User: The target is the Rhizobiaceae UPF0235 protein CFBP5473_02095.

Target sequence: MEHHLSDGRLSQGEAWQQFGDHLRLSVRLTPSGGRDSIDGLEQDADGQTFVKARVTAVPENGKANKALVALLSKSLKRPKSSITFISGETSRKKILRLDGEPEDLIISLQKLLSL

Starting nanobody, numbered sequentially along the chain: QVQLQESGGGLVQPGGSLRLSCAASGFTGPVLVLNWVRQAPGEGREWVSSIAARTGKAYYADSVKGRFTIARDNVKNTLYLLMDSLKSDDTAVYYCARPGPSANSNGFPYDSWGQGTQVTVSS

Computed backbone of the complex, before any changes:
């Protein structure tokens, strides 16, 4: 059954889902952390998988969200403008859109997460 | 389901060459990315190379760039890693793998593995 992404999760609980001209990425963001970093994959109690990220920025006024986009841009070597929110702007669990060739994006994520 | 079987490893002198093969059976999803990953004794797994199935675009770790070539034969459904100018640091078990971000919660982004093939480079 087709669903809107209004509930903030990808349909199979996967950390990313491929589309024709973009990838959707499931992220759990920890604001006010000790450093800006991508910390690997995590599965929650409901079986959903997230890319874990932390930023030093506080959550207020979209600062943590802006820092997350900057962190992903740097980590994946992609422009900030190619990284936008689909859902979860006020939640720690978010879905982001990454514009670009999906195979290239998947390879970049694999490199980032296997380190 | 995708099944992966590596072969072609062996003992080789520094500066030598090997060709690894990965026989893939089963079926692809909407995007097929295939990877070579290696694990040296006492170390974690290291990404070596990837190929995008739709475009044939190849990617390499800096440690192997210019020495290794990844290729895919779509007719035989076989992935290759051509290794030239081998060094002792290339000694490892080599695996072919596919991406698997959602079904594996240990933080490693690959979900299908072969048994691996041993490459040993010794003087």
């Amino acid at each position: 059954m087709e669903h809107h992404l209004s509930d903030g999760r990808l349909s199979q609980g996967e950390a990313w889902q491929q589309f024709g001209d973009h990838l959707r990425l499931s992220v759990r963001l920890t604001p006010s952390g000790g450093r800006d970093s991508i910390d690997g994959l995590e599965q929650d109690a409901d079986g959903q998988t997230f890319v874990k990220a932390r930023v030093t920025a506080v959550p207020e006024n979209g600062k943590a969200n802006k820092a997350l986009v900057a962190l992903l841009s740097k980590s994946l070597k992609r422009p900030k403008s190619s990284i936008t929110f689909i859902s979860g702007e006020t939640s720690r669990k978010k879905i982001l859109r990454l514009d670009g060739e999906p195979e290239d994006l998947i390879i970049s994520l694999q490199k980032l997460l296997s380190l | 389901q995708v099944q992966l079987q590596e072969s072609g490893g062996g003992l080789v002198q520094p500066g030598g060459s090997l060709r690894l093969s990965c026989a893939a059976s089963g079926f692809t999803g909407p995007v097929l990315v295939l990877n070579w990953v290696r694990q040296a004794p006492g170390e974690g797994r290291e990404w070596v190379s990837s190929i995008a199935a739709r475009t044939g675009k190849a990617y390499y770790a800096d440690s192997v760039k210019g020495r290794f070539t990844i290729a895919r034969d779509n007719v035989k459904n076989t992935l290759y890693l051509l290794m030239d100018s081998l060094k002792s640091d290339d000694t490892a078990v080599y695996y072919c793998a596919r991406p698997g971000p959602s079904a594996n919660s240990n933080g490693f982004p690959y979900d299908s593995w072969g048994q691996g093939t041993q490459v040993t480079v010794s003087s």

All structures and binding outcomes here come from computational prediction, not from measurement.

The first step is S102→R in the binder's CDR3, where serine only grazes target G13, E14, A15 and T49. What happens?

Expert: The substitution is predicted to be harmless, with no real gain. Arginine hydrogen-bonds to the target's Q12 backbone and rests against G13, but contacts with this loop may be too peripheral to matter. The starting design remains the baseline, which changes only when a step improves on it.

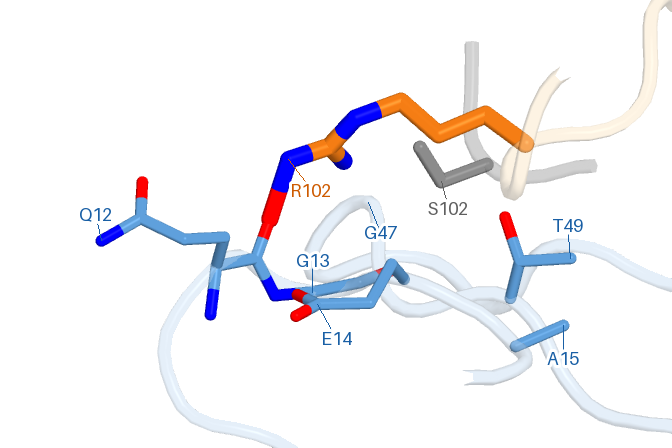
S102→R near target Q12, G13, E14 and A15, with the old side chain gray, the new one orange and target residues blue. Only one of the repeated predictions is pictured each time, with dashes for its possible hydrogen bonds; some don't hold up in repeat predictions, and the text doesn't count them.

User: What about S50→W in CDR2? The serine sits against target I107.

Expert: It underperforms in silico, and no reliable bound arrangement emerges. Tryptophan is probably too bulky for the space beside the target helix.

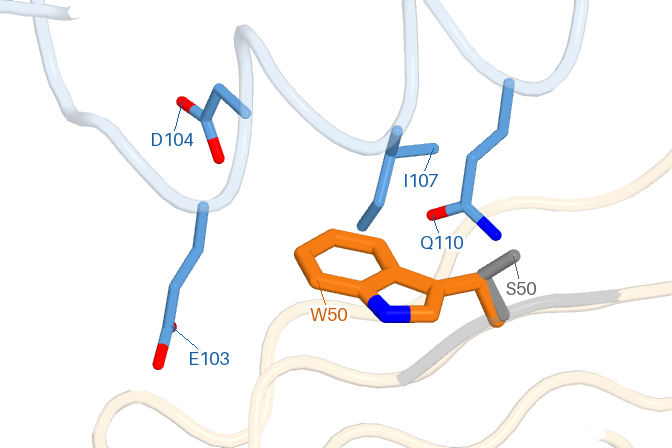
S50→W laid onto the baseline pose, near target E103, D104, I107 and Q110.

User: And S102→E, replacing the serine that skims target G13, E14, A15 and T49?

Expert: Predicted binding is weaker, and the binder's placement becomes uncertain. Since the larger arginine is tolerated, charge is a likelier cause than size: glutamate may repel target E14.

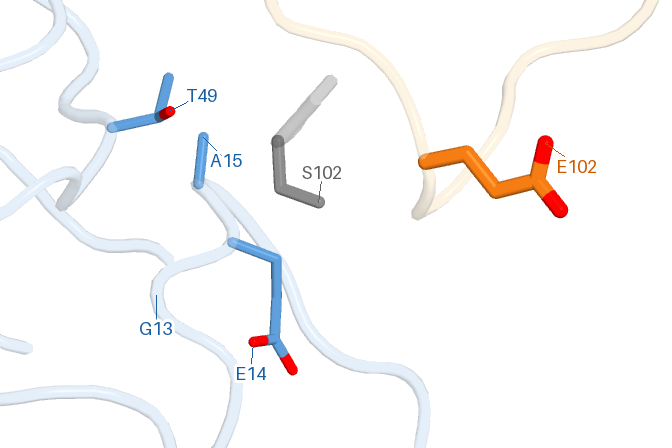
S102→E laid onto the baseline pose, near target G13, E14, A15 and T49.

User: Binder P101 in CDR3 leans on target W16. How does P101→S fare?

Expert: It outperforms in silico and becomes the baseline. Serine still lies against target W16, hydrogen-bonds to its backbone, and pairs backbone to backbone with target A15. Binder A103 also gains a backbone hydrogen bond to target T49, and binder F108 reaches target W16. Proline has a constrained backbone and no amide hydrogen, so replacing it plausibly lets the loop settle along the target.

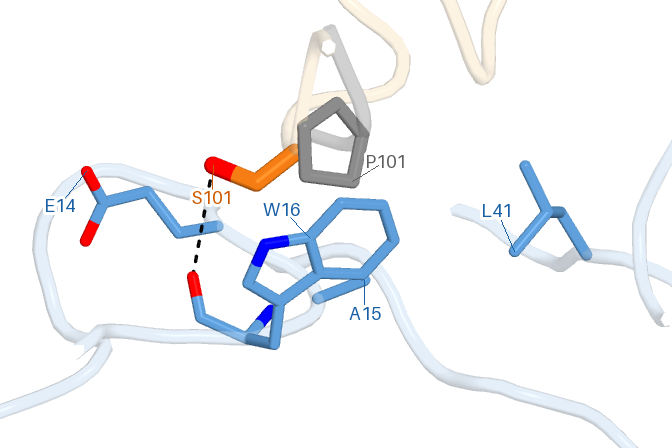
P101→S beside target E14, A15, W16 and L41.

User: Binder A103 now touches target Q43 and T49, with that backbone bond to T49. What does A103→V do?

Expert: Predicted binding is about the same, so alanine stays. Valine meets target L41 and Q43 but leaves T49, perhaps an even trade of a hydrogen bond for hydrophobic contact.

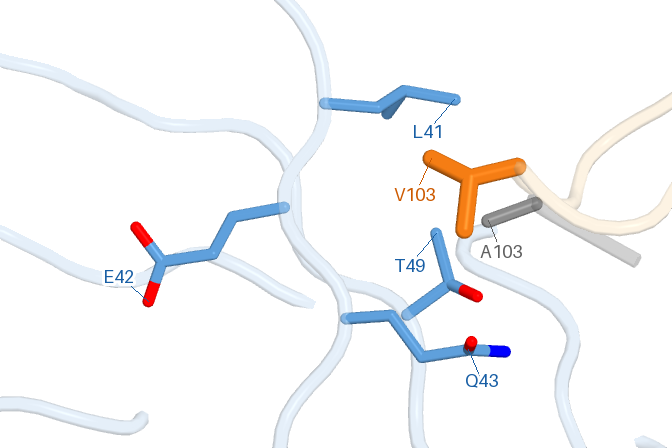
A103→V among target L41, E42, Q43 and T49.

User: What about P30→S in CDR1, where proline makes no consistent contact with the target?

Expert: This is predicted to be helpful, and it joins P101→S in the baseline. Serine only brushes target Q18, too little to explain the gain, though a less constrained CDR1 might fit more easily.

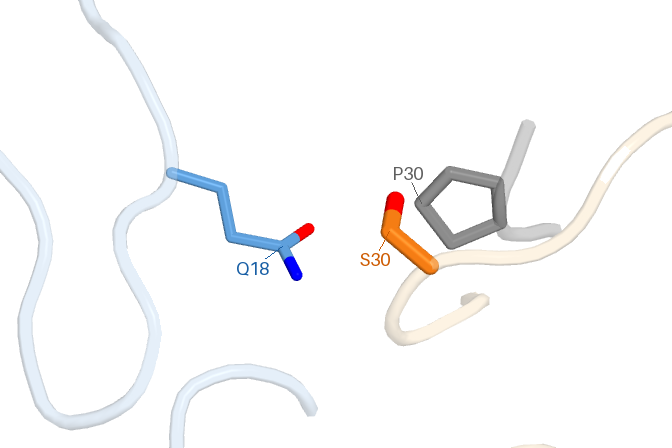
P30→S beside target Q18.

User: Binder V33, also in CDR1, nestles against target E103, I106 and I107. What follows from V33→D?

Expert: Predicted binding is far weaker, with no dependable pose. Aspartate would bury a charge against two isoleucines and next to a glutamate, likely a poor match on both counts.

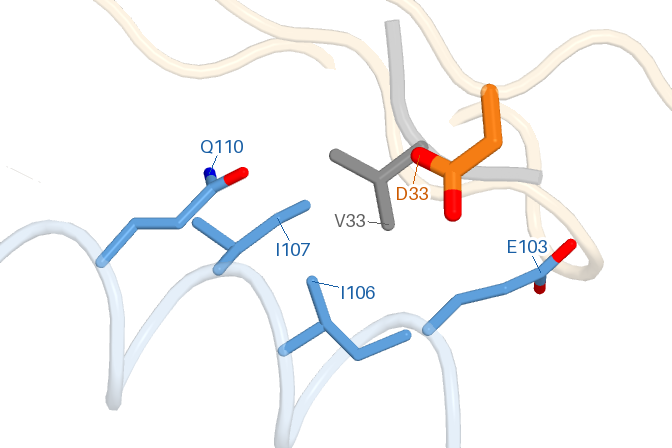
V33→D laid onto the baseline pose, near target E103, I106, I107 and Q110.

User: Nearby, binder N35 hydrogen-bonds to target Q110. And N35→W?

Expert: It is predicted to be very harmful. The complex has no trustworthy geometry, presumably because the large ring crowds the helix and cannot reproduce asparagine's bond.

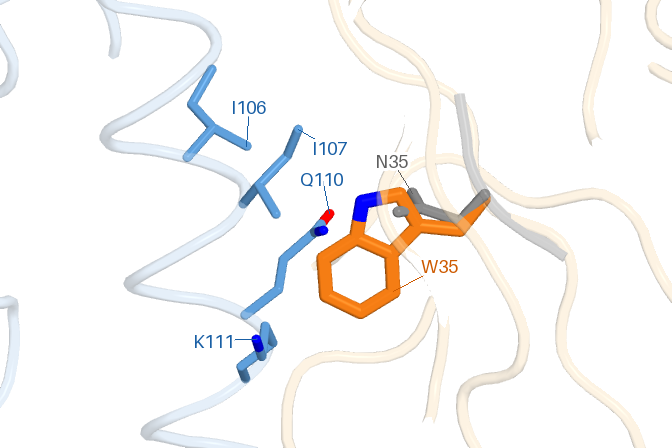
N35→W laid onto the baseline pose, near target I106, I107, Q110 and K111.

User: In the baseline, binder S101 touches target E14 and W16, hydrogen-bonds to E14 and pairs with the A15 backbone. What about S101→M?

Expert: It underperforms badly in silico. Methionine lies against target L41 and T49 instead, while the hydrogen bonds from binder N35 to target Q110 and binder A103 to target T49 disappear. Accommodating the long side chain seems to shift the wider interface.

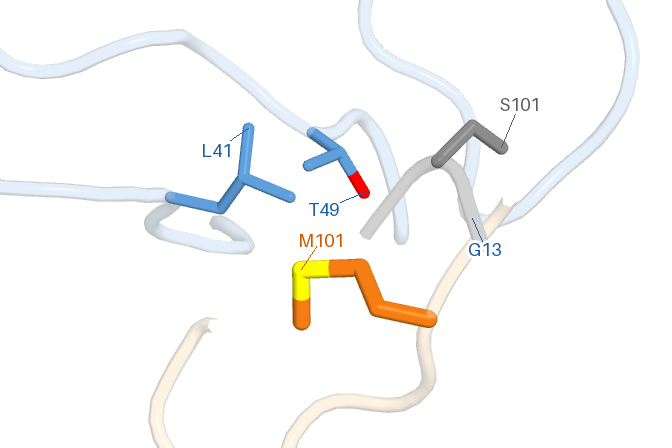
S101→M with the earlier binder laid onto the new pose, near target G13, L41 and T49.

User: Binder A53 in CDR2 makes a backbone hydrogen bond to target E103. How does A53→V compare?

Expert: Predicted binding is stronger, and valine enters the baseline. It makes only glancing contact with target E103, but over in CDR3, binder G100 gains a backbone hydrogen bond to target W16. The local contacts do not explain the benefit, which may come from a small change in how the binder sits.

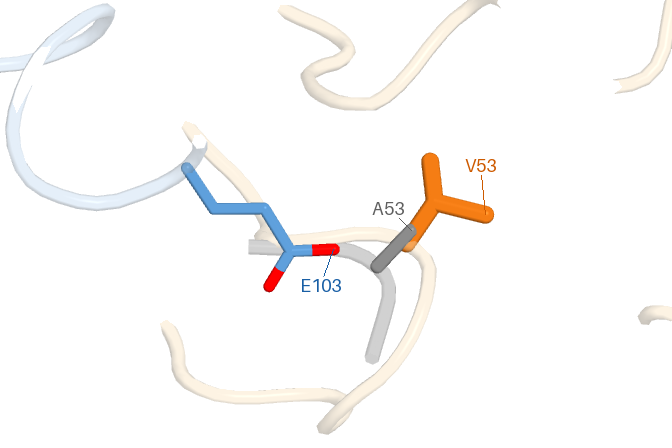
A53→V beside target E103.

User: Binder Y110 in CDR3 rests on target Q110. What does Y110→F do?

Expert: It is predicted to be harmful. The ring still meets target Q110, and binder S101 gains contact with target A15. However, binder P99 and G100 lose their hold on target W16, and binder R54 loses its backbone bond to target E103. The hydroxyl may help position the loop indirectly.

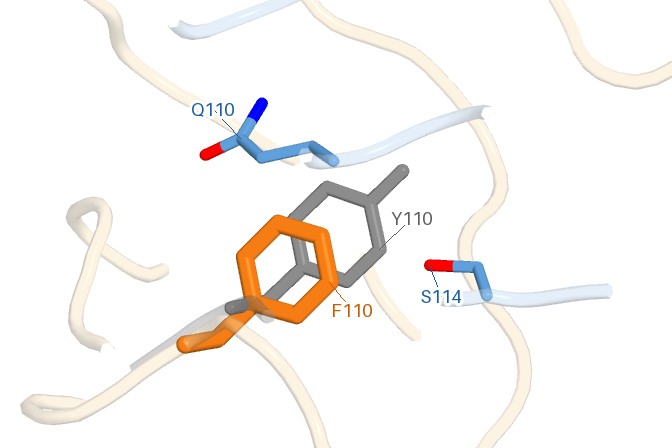
Y110→F near target Q110 and S114.

User: And S50→F, at the serine next to target I107?

Expert: Predicted binding is much weaker, and the binder finds no convincing placement. Both aromatic substitutions here do poorly, which suggests there is room only for a small residue.

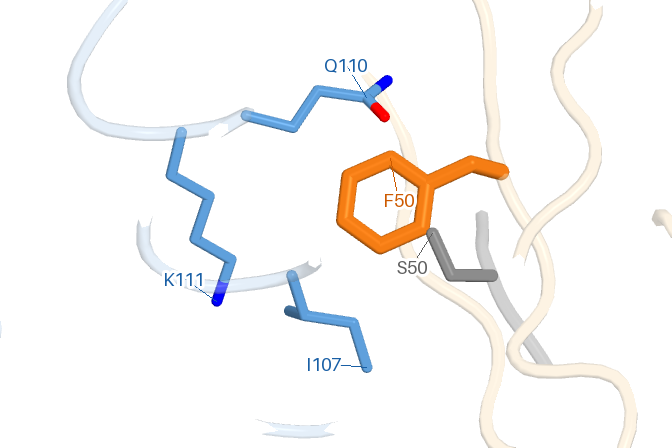
S50→F near target I107, Q110 and K111.

User: S101→P restores proline where serine engages target E14, A15 and W16. What happens in this baseline?

Expert: It underperforms by a wide margin in silico. Proline touches only target E14, and the backbone pairing with A15 is gone. Binder P99 and G100 also let go of target W16, and binder S102 of target E14. This supports the idea that the loop needs a backbone free to hydrogen-bond here.

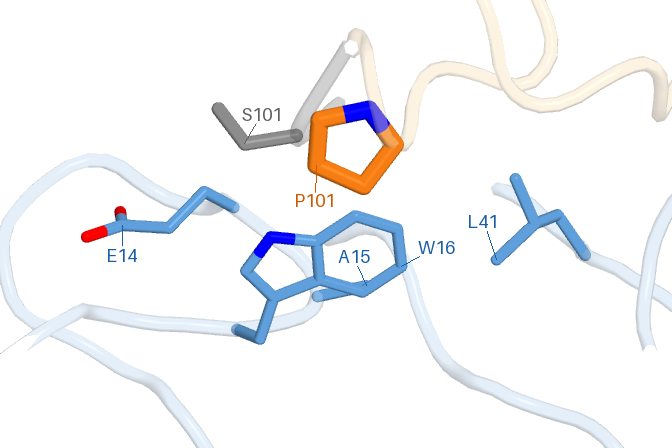
S101→P beside target E14, A15, W16 and L41.

User: Binder R54 in CDR2 forms salt bridges with target E101 and E103, and also has packing contact and a backbone bond with E103. What about R54→H?

Expert: Predicted binding is far weaker. Histidine still touches and hydrogen-bonds to target E103, but both salt bridges vanish. Being shorter and mostly neutral, it probably cannot complement this acidic pair as arginine does.

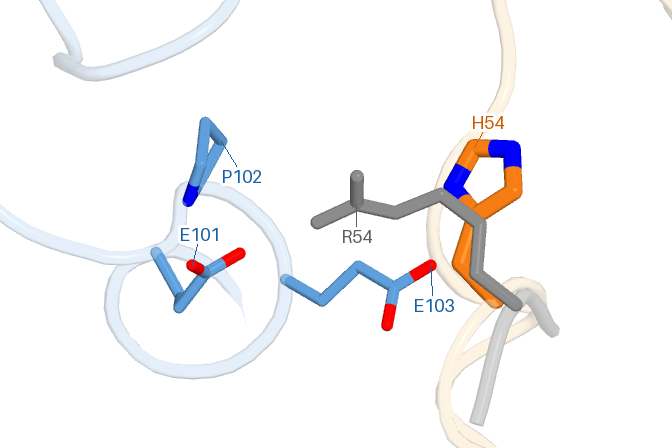
R54→H near target E101, P102 and E103.

User: Binder L32 in CDR1 fits against target Q18, E103 and I106. How does L32→G fare?

Expert: It is predicted to be strongly harmful. Glycine scarcely reaches target Q18 and E103, and misses I106. Although binder S101 gains contact with target A15, binder R54 loses its salt bridge to target E103, and binder P99 and G100 part from target W16. Leucine likely fills a space between the target's strand and helix, steadying the neighboring loops.

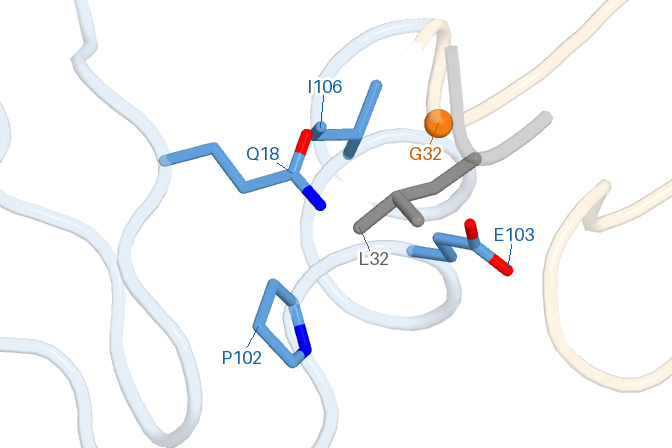
L32→G near target Q18, P102, E103 and I106.

User: Binder F108 in CDR3 contacts target A15, L41 and L113. What does F108→Y bring?

Expert: Weaker predicted binding. Tyrosine only grazes target L41, suggesting that its hydroxyl is unwelcome in this nonpolar patch. Binder S101 and P109 pick up contacts with target A15 and W16, respectively. Against that, binder N35 loses its bond to target Q110, binder R54 its backbone bond to target E103, and binder P99 its contact with target W16.

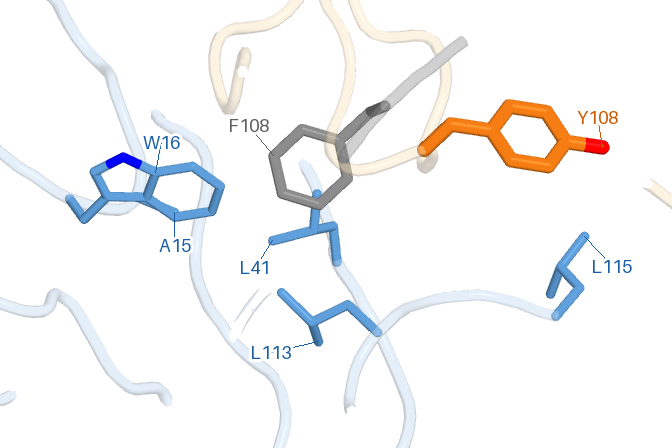
F108→Y among target A15, W16, L41 and L113.

User: Its neighbor P109 lies against target Q110, L113 and S114. And P109→R?

Expert: That underperforms severely in silico. Arginine finds no lasting partner, binder R54 loses its salt bridge to target E103, and binder P99 and G100 leave target W16. Proline's compact ring probably both fits the helix and shapes CDR3.

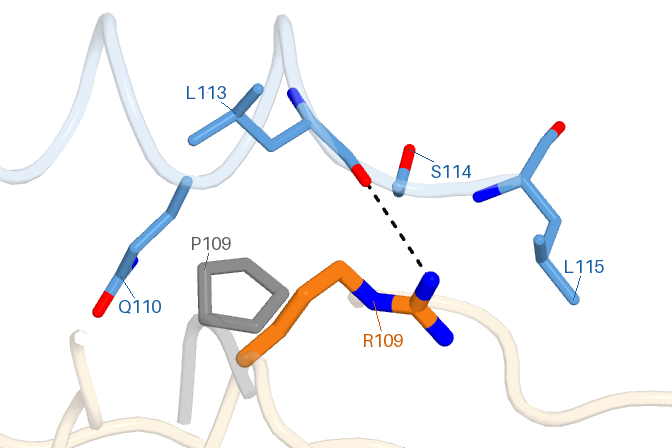
P109→R near target Q110, L113, S114 and L115.

User: What about S101→A, given that serine hydrogen-bonds to target E14, touches E14 and W16, and pairs with A15?

Expert: It is predicted to be harmless but no better, so the baseline keeps serine. Alanine retains the packing and the backbone pairing, losing only the hydrogen bond to target E14. Taken with methionine and proline, this suggests that small size and an available backbone matter more than the hydroxyl.

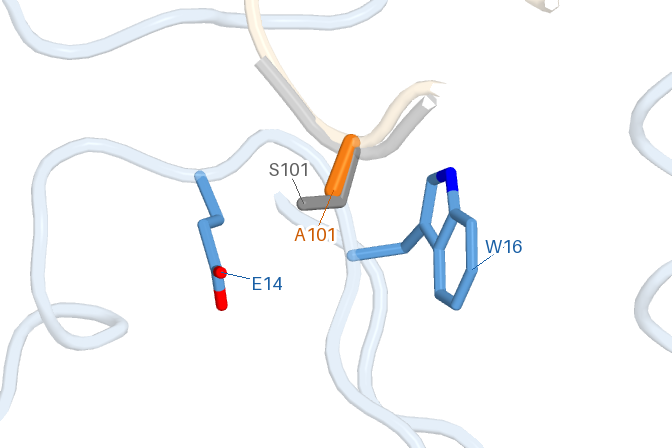
S101→A beside target E14 and W16.

User: How about Y110→L, replacing the binder ring that sits on target Q110?

Expert: Predicted binding is much weaker, and no reliable pose remains. Phenylalanine costs less than leucine does, so the flat ring and the hydroxyl both appear to contribute.

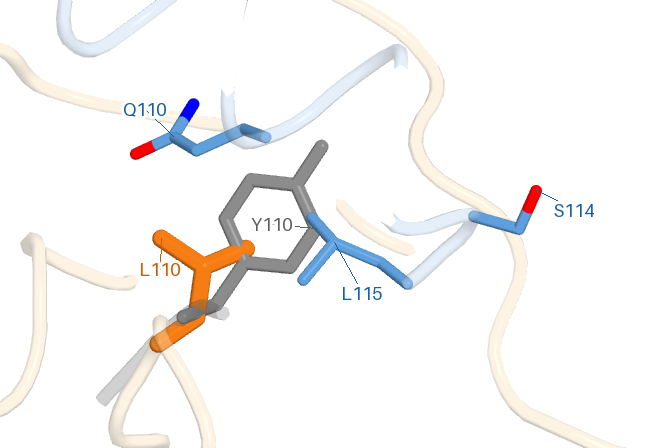
Y110→L near target Q110, S114 and L115.

User: Which design comes out best overall?

Expert: The one carrying P30→S + A53→V + P101→S. It far outperforms the starting nanobody in silico, and its interface is predicted with moderate confidence.

Final sequence: QVQLQESGGGLVQPGGSLRLSCAASGFTGSVLVLNWVRQAPGEGREWVSSIAVRTGKAYYADSVKGRFTIARDNVKNTLYLLMDSLKSDDTAVYYCARPGSSANSNGFPYDSWGQGTQVTVSS

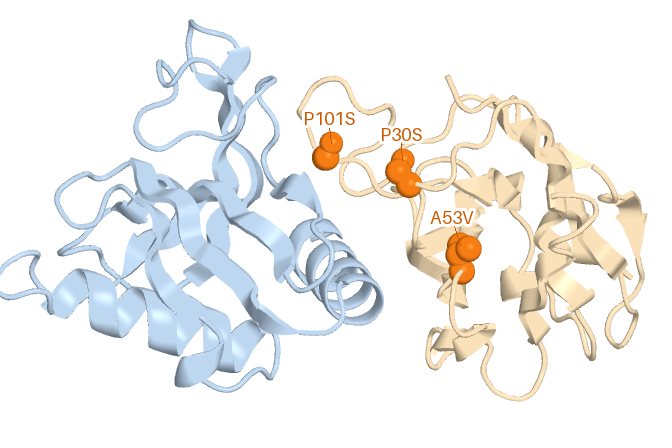
The whole final complex, with the target pale blue, the binder pale orange and the side chains that differ from the start as orange spheres.

User: What does this target want from a binder?

Expert: Along the target helix, the predictions favor hydrophobic binder residues L32 and V33 by target I106, with a small residue at binder position 50 facing target I107. They also favor a long, positive R54 for the target's E101 and E103. Around target Q110, they prefer the binder's hydrogen-bonding N35, compact P109 and aromatic Y110, hydroxyl included.

Beside the helix, they favor a CDR3 backbone that bonds to target A15 and W16, with serine or alanine at binder position 101, and a nonpolar F108 against target L41 and L113. Serine at binder position 30 and valine at 53 are predicted to help, possibly indirectly, while 102 and 103 allow some variation.

The substitutions they disfavor put bulk at binder positions 35, 50 or 101, proline at 101, or negative charge at 33 or 102. They also disfavor adding a hydroxyl at 108, or giving up the packing at 32, 109 and 110 or the positive charge at 54.